The target is a pyrroline-5-carboxylate reductase catalytic N-terminal domain-containing protein from Actinomycetes.

Its sequence: MKITIVGAGNMARGIATRALAGGHMVTVTAKDPGKAVRLVDELRGQATGEGWIAAADASAVDTADIVVLAVPFDAAKQLAAAYGERLSGKVLVDISNPVDASLDALVVAPGTSAAEEIAASVAPGTCVVKAFNTTFAATLIAGEVNSTPLDVFIAGDDEAARKQVADLVTSGGLNPVDVGALRHARELEGFQLLHIALQIREAGHGWASTIKIVAP

Our starting minibinder: SEVKRMTKELLEAIKEEAGVLDKKDSKEELERVYDELLDAAEKGEVTNKLLYKNMDRIFAIYLVYSQNPENKPIYVKLEDIMFAAQQIRNELAR

The two are predicted to dock like this:
Amino acid sequence: MKITIVGAGNMARGIATRALAGGHMVTVTAKDPGKAVRLVDELRGQATGEGWIAAADASAVDTADIVVLAVPFDAAKQLAAAYGERLSGKVLVDISNPVDASLDALVVAPGTSAAEEIAASVAPGTCVVKAFNTTFAATLIAGEVNSTPLDVFIAGDDEAARKQVADLVTSGGLNPVDVGALRHARELEGFQLLHIALQIREAGHGWASTIKIVAP
Amino acid sequence: SEVKRMTKELLEAIKEEAGVLDKKDSKEELERVYDELLDAAEKGEVTNKLLYKNMDRIFAIYLVYSQNPENKPIYVKLEDIMFAAQQIRNELAR
């Protein structure tokens, strides 16, 4: 698949690492083009998987199958609106957690989510999918915790779009968990708030834990 | 072989796109990409590394054309050609 990652931070690195492991074409675009170039150079030096990666400007959105907004919630919402019809017919992945500056609460109302607010701002024909928000970047880069692949929870209103993101997750060596409708982003964002709170507590896991369903 | 079939399709797409490029330096570079890949295909020497290198060369042409949104049909096609090359790389890795 053709994957455009918007952002060049640690989560962009993690998602790019998984996409490269899956043999995908990856483009990175960022507000600071120098950060995108440095990220690409680092990932090329790591020889991760059979994928191809480069830095590009926002024109990479025009050619993408999947656009990943690897930026904070406020920026993701602004970019989704600004891209407009360029996103029509595409899968847009929201990875954000709408947490406040103190990491203590969500900044969205209880009856909505960051993903649903982003979905309300996009052009018709854009398929918004919530994914990767329950992962920490270091565990996503590694692809596992204690020799167990990460679970990646996937919510969205378009079944084909959820499957495309699931295929990306599987190809990267991770386990996709389809949770159905986009409204379940509310539970996923809330669960990640709890997951963050566990890192801050006295017996935290040093940002190296992952949320997983263990089933027989 | 599947790689041989896919490489033939890739070469046809490159030649067709080179025929529509209006910037001389970009056209000549894409023709050189065509010539290198054709020579390797005739010798049975199409490798993952060779395809990666030529994807970078095609992407440099993409960057020239993507500066103007009116060139969207051109730079979208260049990226489709790169995607075809990536599918061959995935096939070689199987």

Every structure and every effect on binding here is predicted by a model, not measured.

We begin with p.Glu79Lys. On the binder's fourth helix, Glu79 rests against target Lys2, Met25 and Thr63, and hydrogen-bonds to Thr63. The variant scores far below the starting design, our baseline. The binder docks differently, with Lys79 touching target Met25 and bonding to the Gly23 backbone. A positive charge beside target Lys2 may make the original arrangement unfavorable.

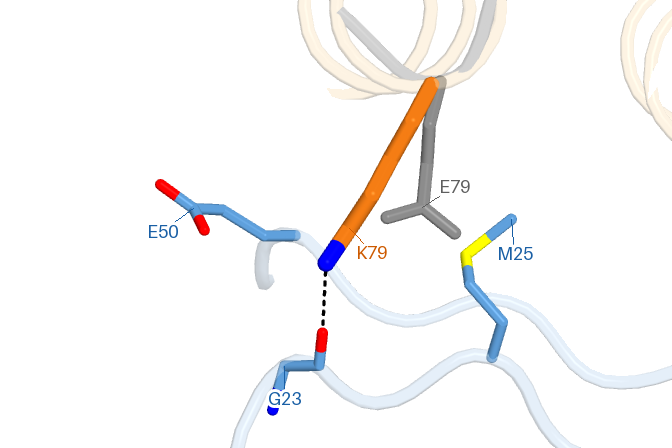
Here is p.Glu79Lys, old binder overlaid on the new pose, with the old side chain gray, the new one orange, and target Gly23, Met25 and Glu50 blue. In every panel, a dashed line is a polar contact in that particular model; the discussion ignores those that don't recur across predictions.

Further along that helix comes p.Arg89Asn. Arg89 hydrogen-bonds to the backbone of target Glu50. This variant is predicted to bind much more weakly. Asn89 finds no lasting partner and the binder shifts, probably because asparagine is too short to reach that loop.

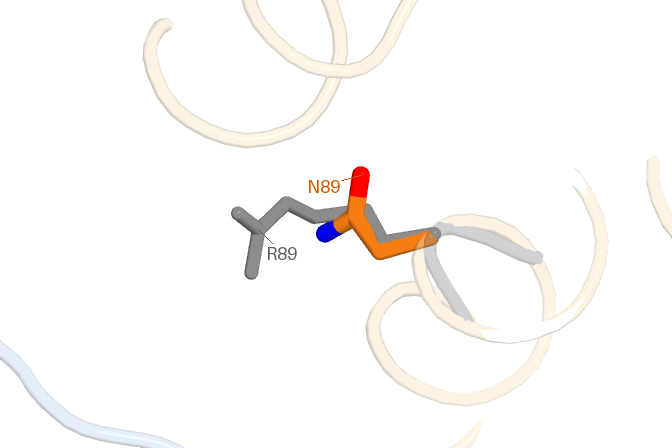
The substitution p.Arg89Asn, with the old binder overlaid on the new pose.

Next, p.Met82Phe replaces a methionine lying against target Met25 and Trp52. It scores far below the baseline. Phenylalanine touches the same pair, but the binder shifts and its Met55 loses target Met25. A rigid ring may fit this spot less well than a flexible chain.

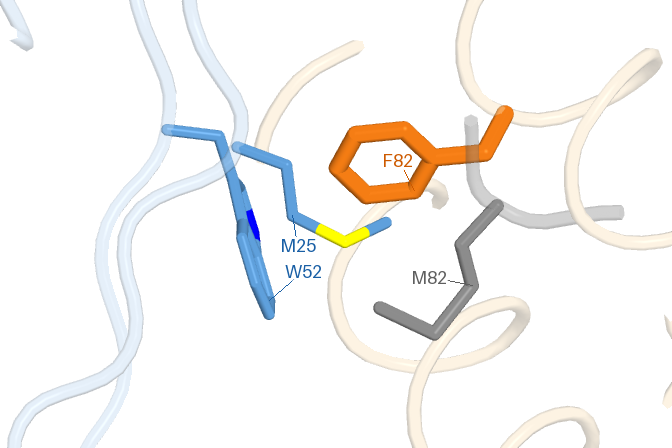
A view of p.Met82Phe with target Met25 and Trp52.

In p.Asn90Leu, the original asparagine touches target Gly23 and bonds to its backbone. Predicted binding is essentially unchanged, so Asn90 stays. Leucine keeps the contact without the hydrogen bond, suggesting that this bond is dispensable.

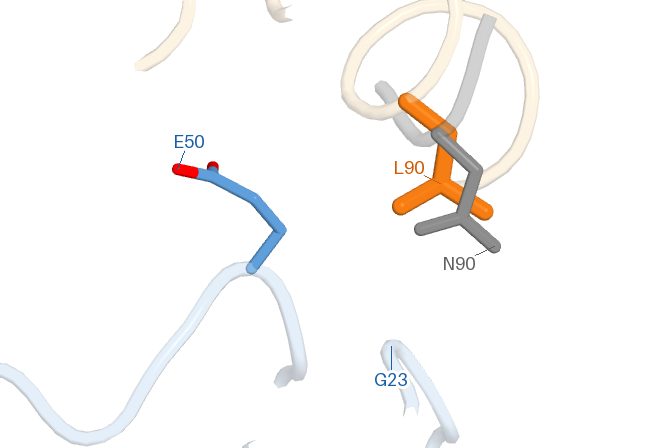
Target Gly23 and Glu50 beside p.Asn90Leu.

On the third helix we have p.Tyr62Arg. Tyr62 hydrogen-bonds to both the backbone and side chain of target Ser59. The variant is predicted to bind far more weakly. The model cannot place it reliably, so we can only suspect that the tyrosine's ring and hydroxyl help seat the binder.

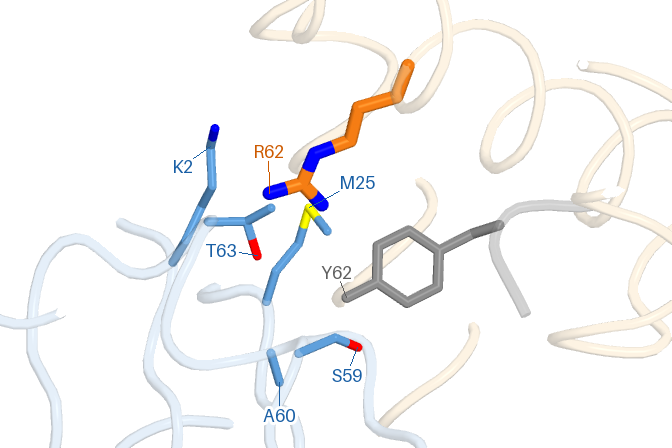
The p.Tyr62Arg variant overlaid on the baseline pose, with target Ser59, Ala60 and Thr63 among the residues drawn.

A turn away, p.Ser66His changes a serine that only grazes target Ser59. It scores level with the baseline and is not kept. His66 leans on Ser59 and hydrogen-bonds to it, but binder Tyr62 and Tyr75 lose bonds to the target's Ser59 backbone and Asp62, respectively. Gains and losses may cancel.

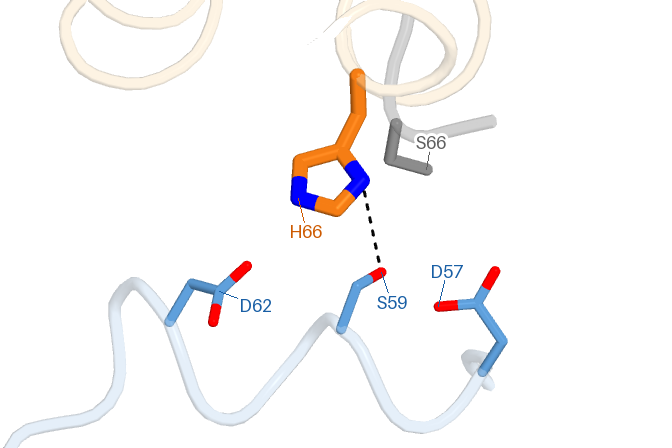
The substitution p.Ser66His with target Asp57, Ser59 and Asp62.

Now take p.Phe59Thr. The binder's Phe59 lies across target Trp52 and Ala54, both on a strand. Much weaker binding is predicted. Threonine reaches Trp52 but not Ala54, and binder Met55 loses target Met25. The small, branched side chain probably covers too little of the strand.

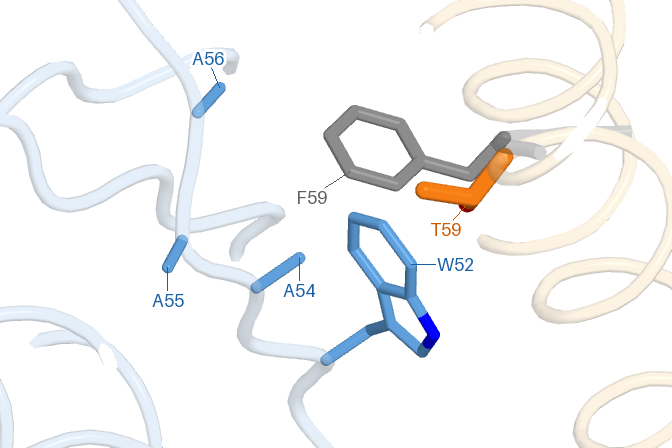
Target Trp52, Ala54, Ala55 and Ala56 around p.Phe59Thr.

With p.Phe59His, that same phenylalanine over target Trp52 and Ala54 becomes histidine. The variant scores above the baseline and takes its place. His59 retains both contacts and hydrogen-bonds to the backbone of target Ala55, while binder Leu63 now meets target Ala56. Histidine seems to suit the site by combining a flat ring with a polar nitrogen.

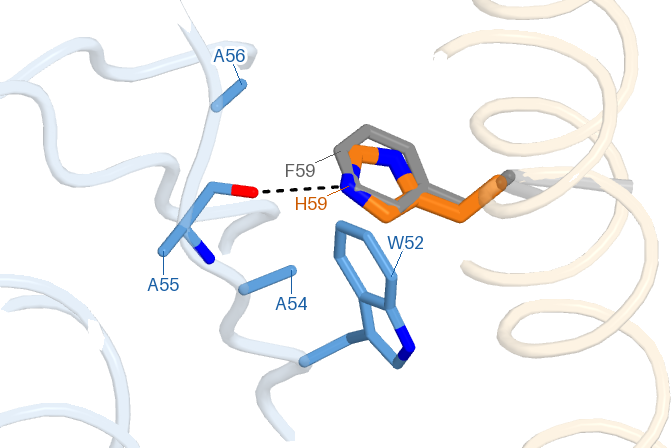
Target Trp52, Ala54, Ala55 and Ala56 around p.Phe59His.

From there, p.His59Met exchanges the ring that touches target Trp52 and Ala54 and bonds to Ala55. It scores far below the new baseline. Methionine contacts target Trp52, Ala54 and Ala56 but makes no backbone bond. Hydrophobic contact alone apparently cannot match what histidine offers.

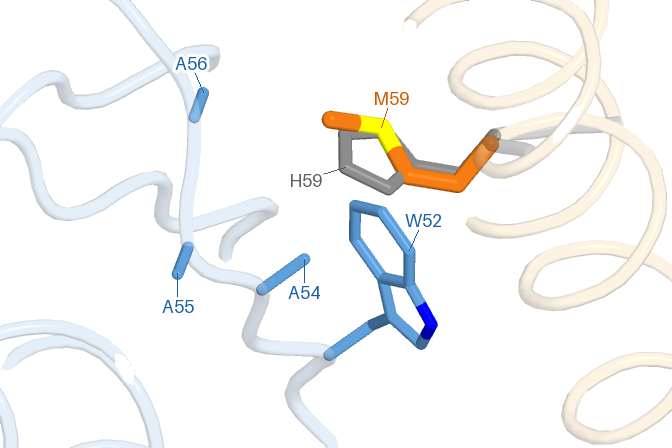
Target Trp52, Ala54, Ala55 and Ala56 around p.His59Met.

Keeping His59, we turn to p.Met55Tyr. Met55 nestles against target Met25 and Trp52. This variant is predicted to bind much more weakly, and its docking is too uncertain to read contacts from. Crowding by the larger ring is plausible, as at binder position 82.

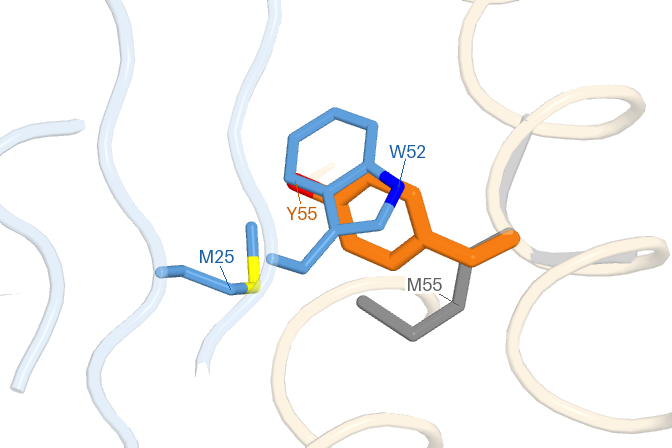
The p.Met55Tyr variant overlaid on the baseline pose, with target Met25 and Trp52.

Consider p.Gln86Tyr. Gln86 bonds to the target backbone at Gly23 and Glu50, and touches Met25 and Gly51. The result scores below the baseline. Tyrosine keeps the Gly23 bond and lies along target Gly23, His24 and Met25, but lets go of Glu50 and Gly51. Glutamine's amide probably matters because it bridges two loops.

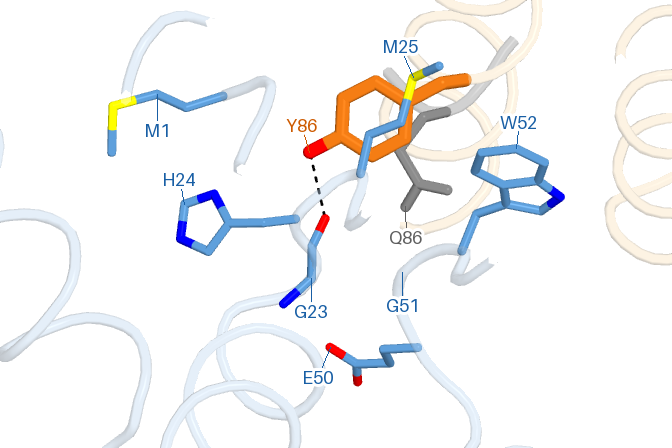
A view of p.Gln86Tyr, with target residues including Gly23, His24, Met25 and Glu50.

The substitution p.Glu79His returns us to a glutamate that, in this baseline, touches target Met25 and Thr63 and bonds to Thr63. The variant is predicted to bind more tightly and becomes the baseline. His79 lacks that bond but rests against target Lys2, Met25 and Thr63, and binder Lys72 gains a salt bridge to target Asp62. A largely neutral ring may fill this space without the repulsion lysine would bring.

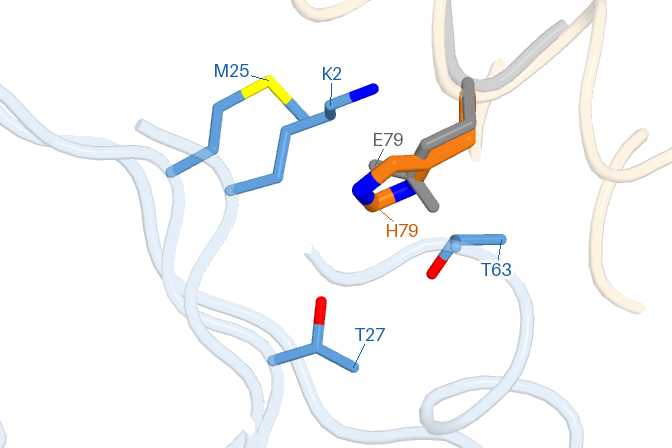
The substitution p.Glu79His with target Lys2, Met25, Thr27 and Thr63.

Then p.His79Pro replaces that histidine against target Lys2, Met25 and Thr63. It scores below the baseline, so His79 stays. Proline touches only Thr63. Its short reach is a likely cause, and it may also strain the helix.

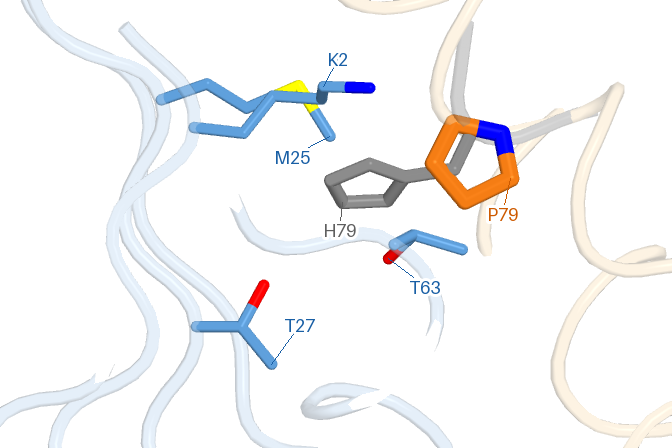
The substitution p.His79Pro with target Lys2, Met25, Thr27 and Thr63.

Back on the third helix is p.Tyr52Arg. The binder's Tyr52 bonds to target Arg44 and lies against Arg44 and the target's Trp52. The variant scores about the same, leaving the baseline in place. Arginine merely brushes target Trp52, so the tyrosine's contacts seem to contribute little.

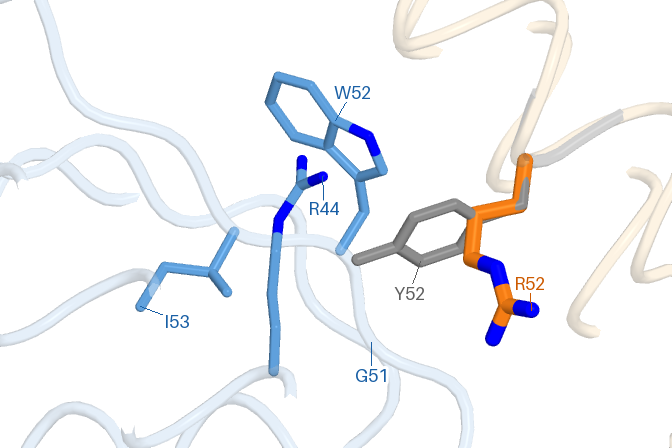
Target Arg44, Gly51, Trp52 and Ile53 near p.Tyr52Arg.

In p.Tyr52Trp, the same tyrosine beside target Arg44 and Trp52 gives way to a larger ring. Predicted binding holds steady, and Tyr52 is retained. Tryptophan touches both target residues without bonding to Arg44, again suggesting a tolerant position.

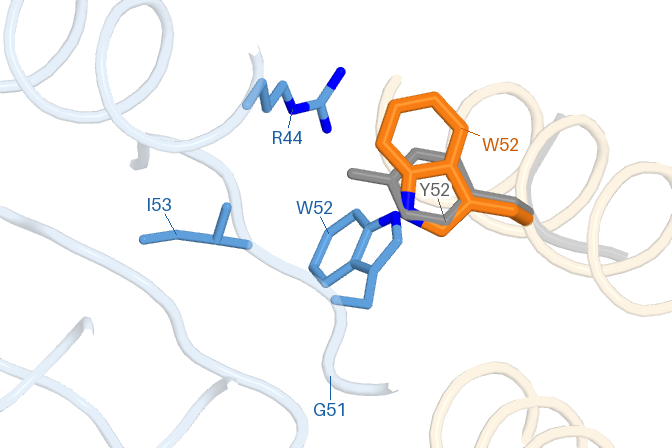
Target Arg44, Gly51, Trp52 and Ile53 near p.Tyr52Trp.

What about p.Lys72Tyr? Lys72 contacts target Asp62 and forms a salt bridge with it. The variant scores on a par with the baseline and is set aside. Tyrosine preserves the contact without the charge pairing, which may be worth little if water competes for it.

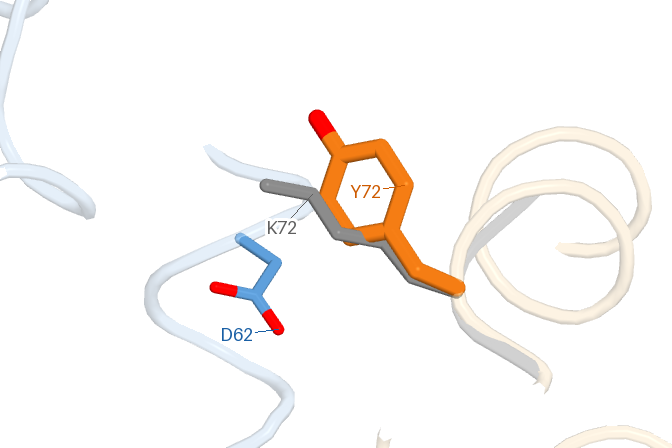
A view of p.Lys72Tyr with target Asp62.

With p.Leu63Ile, a leucine touching target Ala56 becomes its isomer. Predicted binding is much the same, and Leu63 remains. Isoleucine also meets Ala56, although binder Ser66 loses a bond to target Asp57. Either hydrophobic shape appears adequate.

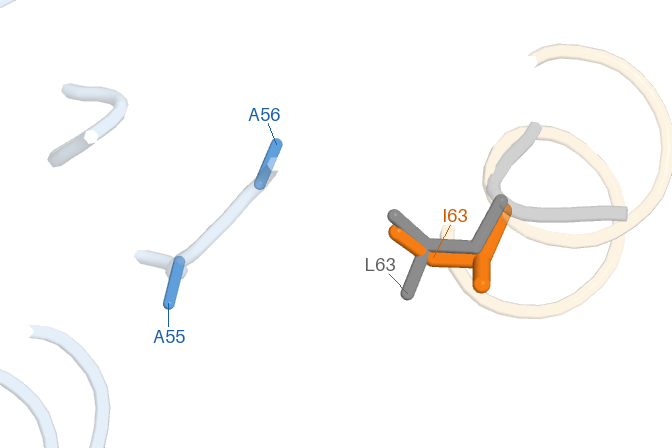
Target Ala55 and Ala56 beside p.Leu63Ile.

The best design therefore carries p.Phe59His and p.Glu79His, and is predicted to bind far more tightly than the starting design.

Its sequence: SEVKRMTKELLEAIKEEAGVLDKKDSKEELERVYDELLDAAEKGEVTNKLLYKNMDRIHAIYLVYSQNPENKPIYVKLHDIMFAAQQIRNELAR

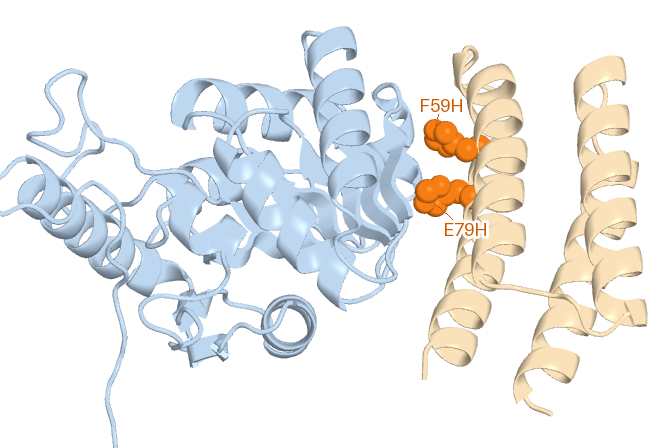
The whole final complex, target pale blue and binder pale orange, with the substituted side chains as orange spheres.

So what does this target want? The predictions favor two helices covering the target's Met25 and Trp52, with flexible methionines at binder positions 55 and 82. They favor histidine at binder position 59, where a ring can cover the strand and bond to its backbone, and at 79, against target Lys2, Met25 and Thr63. Around these, they favor polar side chains with enough reach: binder Tyr62 to target Ser59, Gln86 bridging the target's Gly23 and Glu50 loops, and Arg89 to target Glu50. Binder positions 52, 63, 66, 72 and 90 tolerate the substitutions tried, without a predicted gain.

On the binder, the predictions argue against aromatic bulk at 55, 82 or 86, threonine or methionine at 59, lysine or proline at 79, arginine at 62, and a short side chain such as asparagine at 89.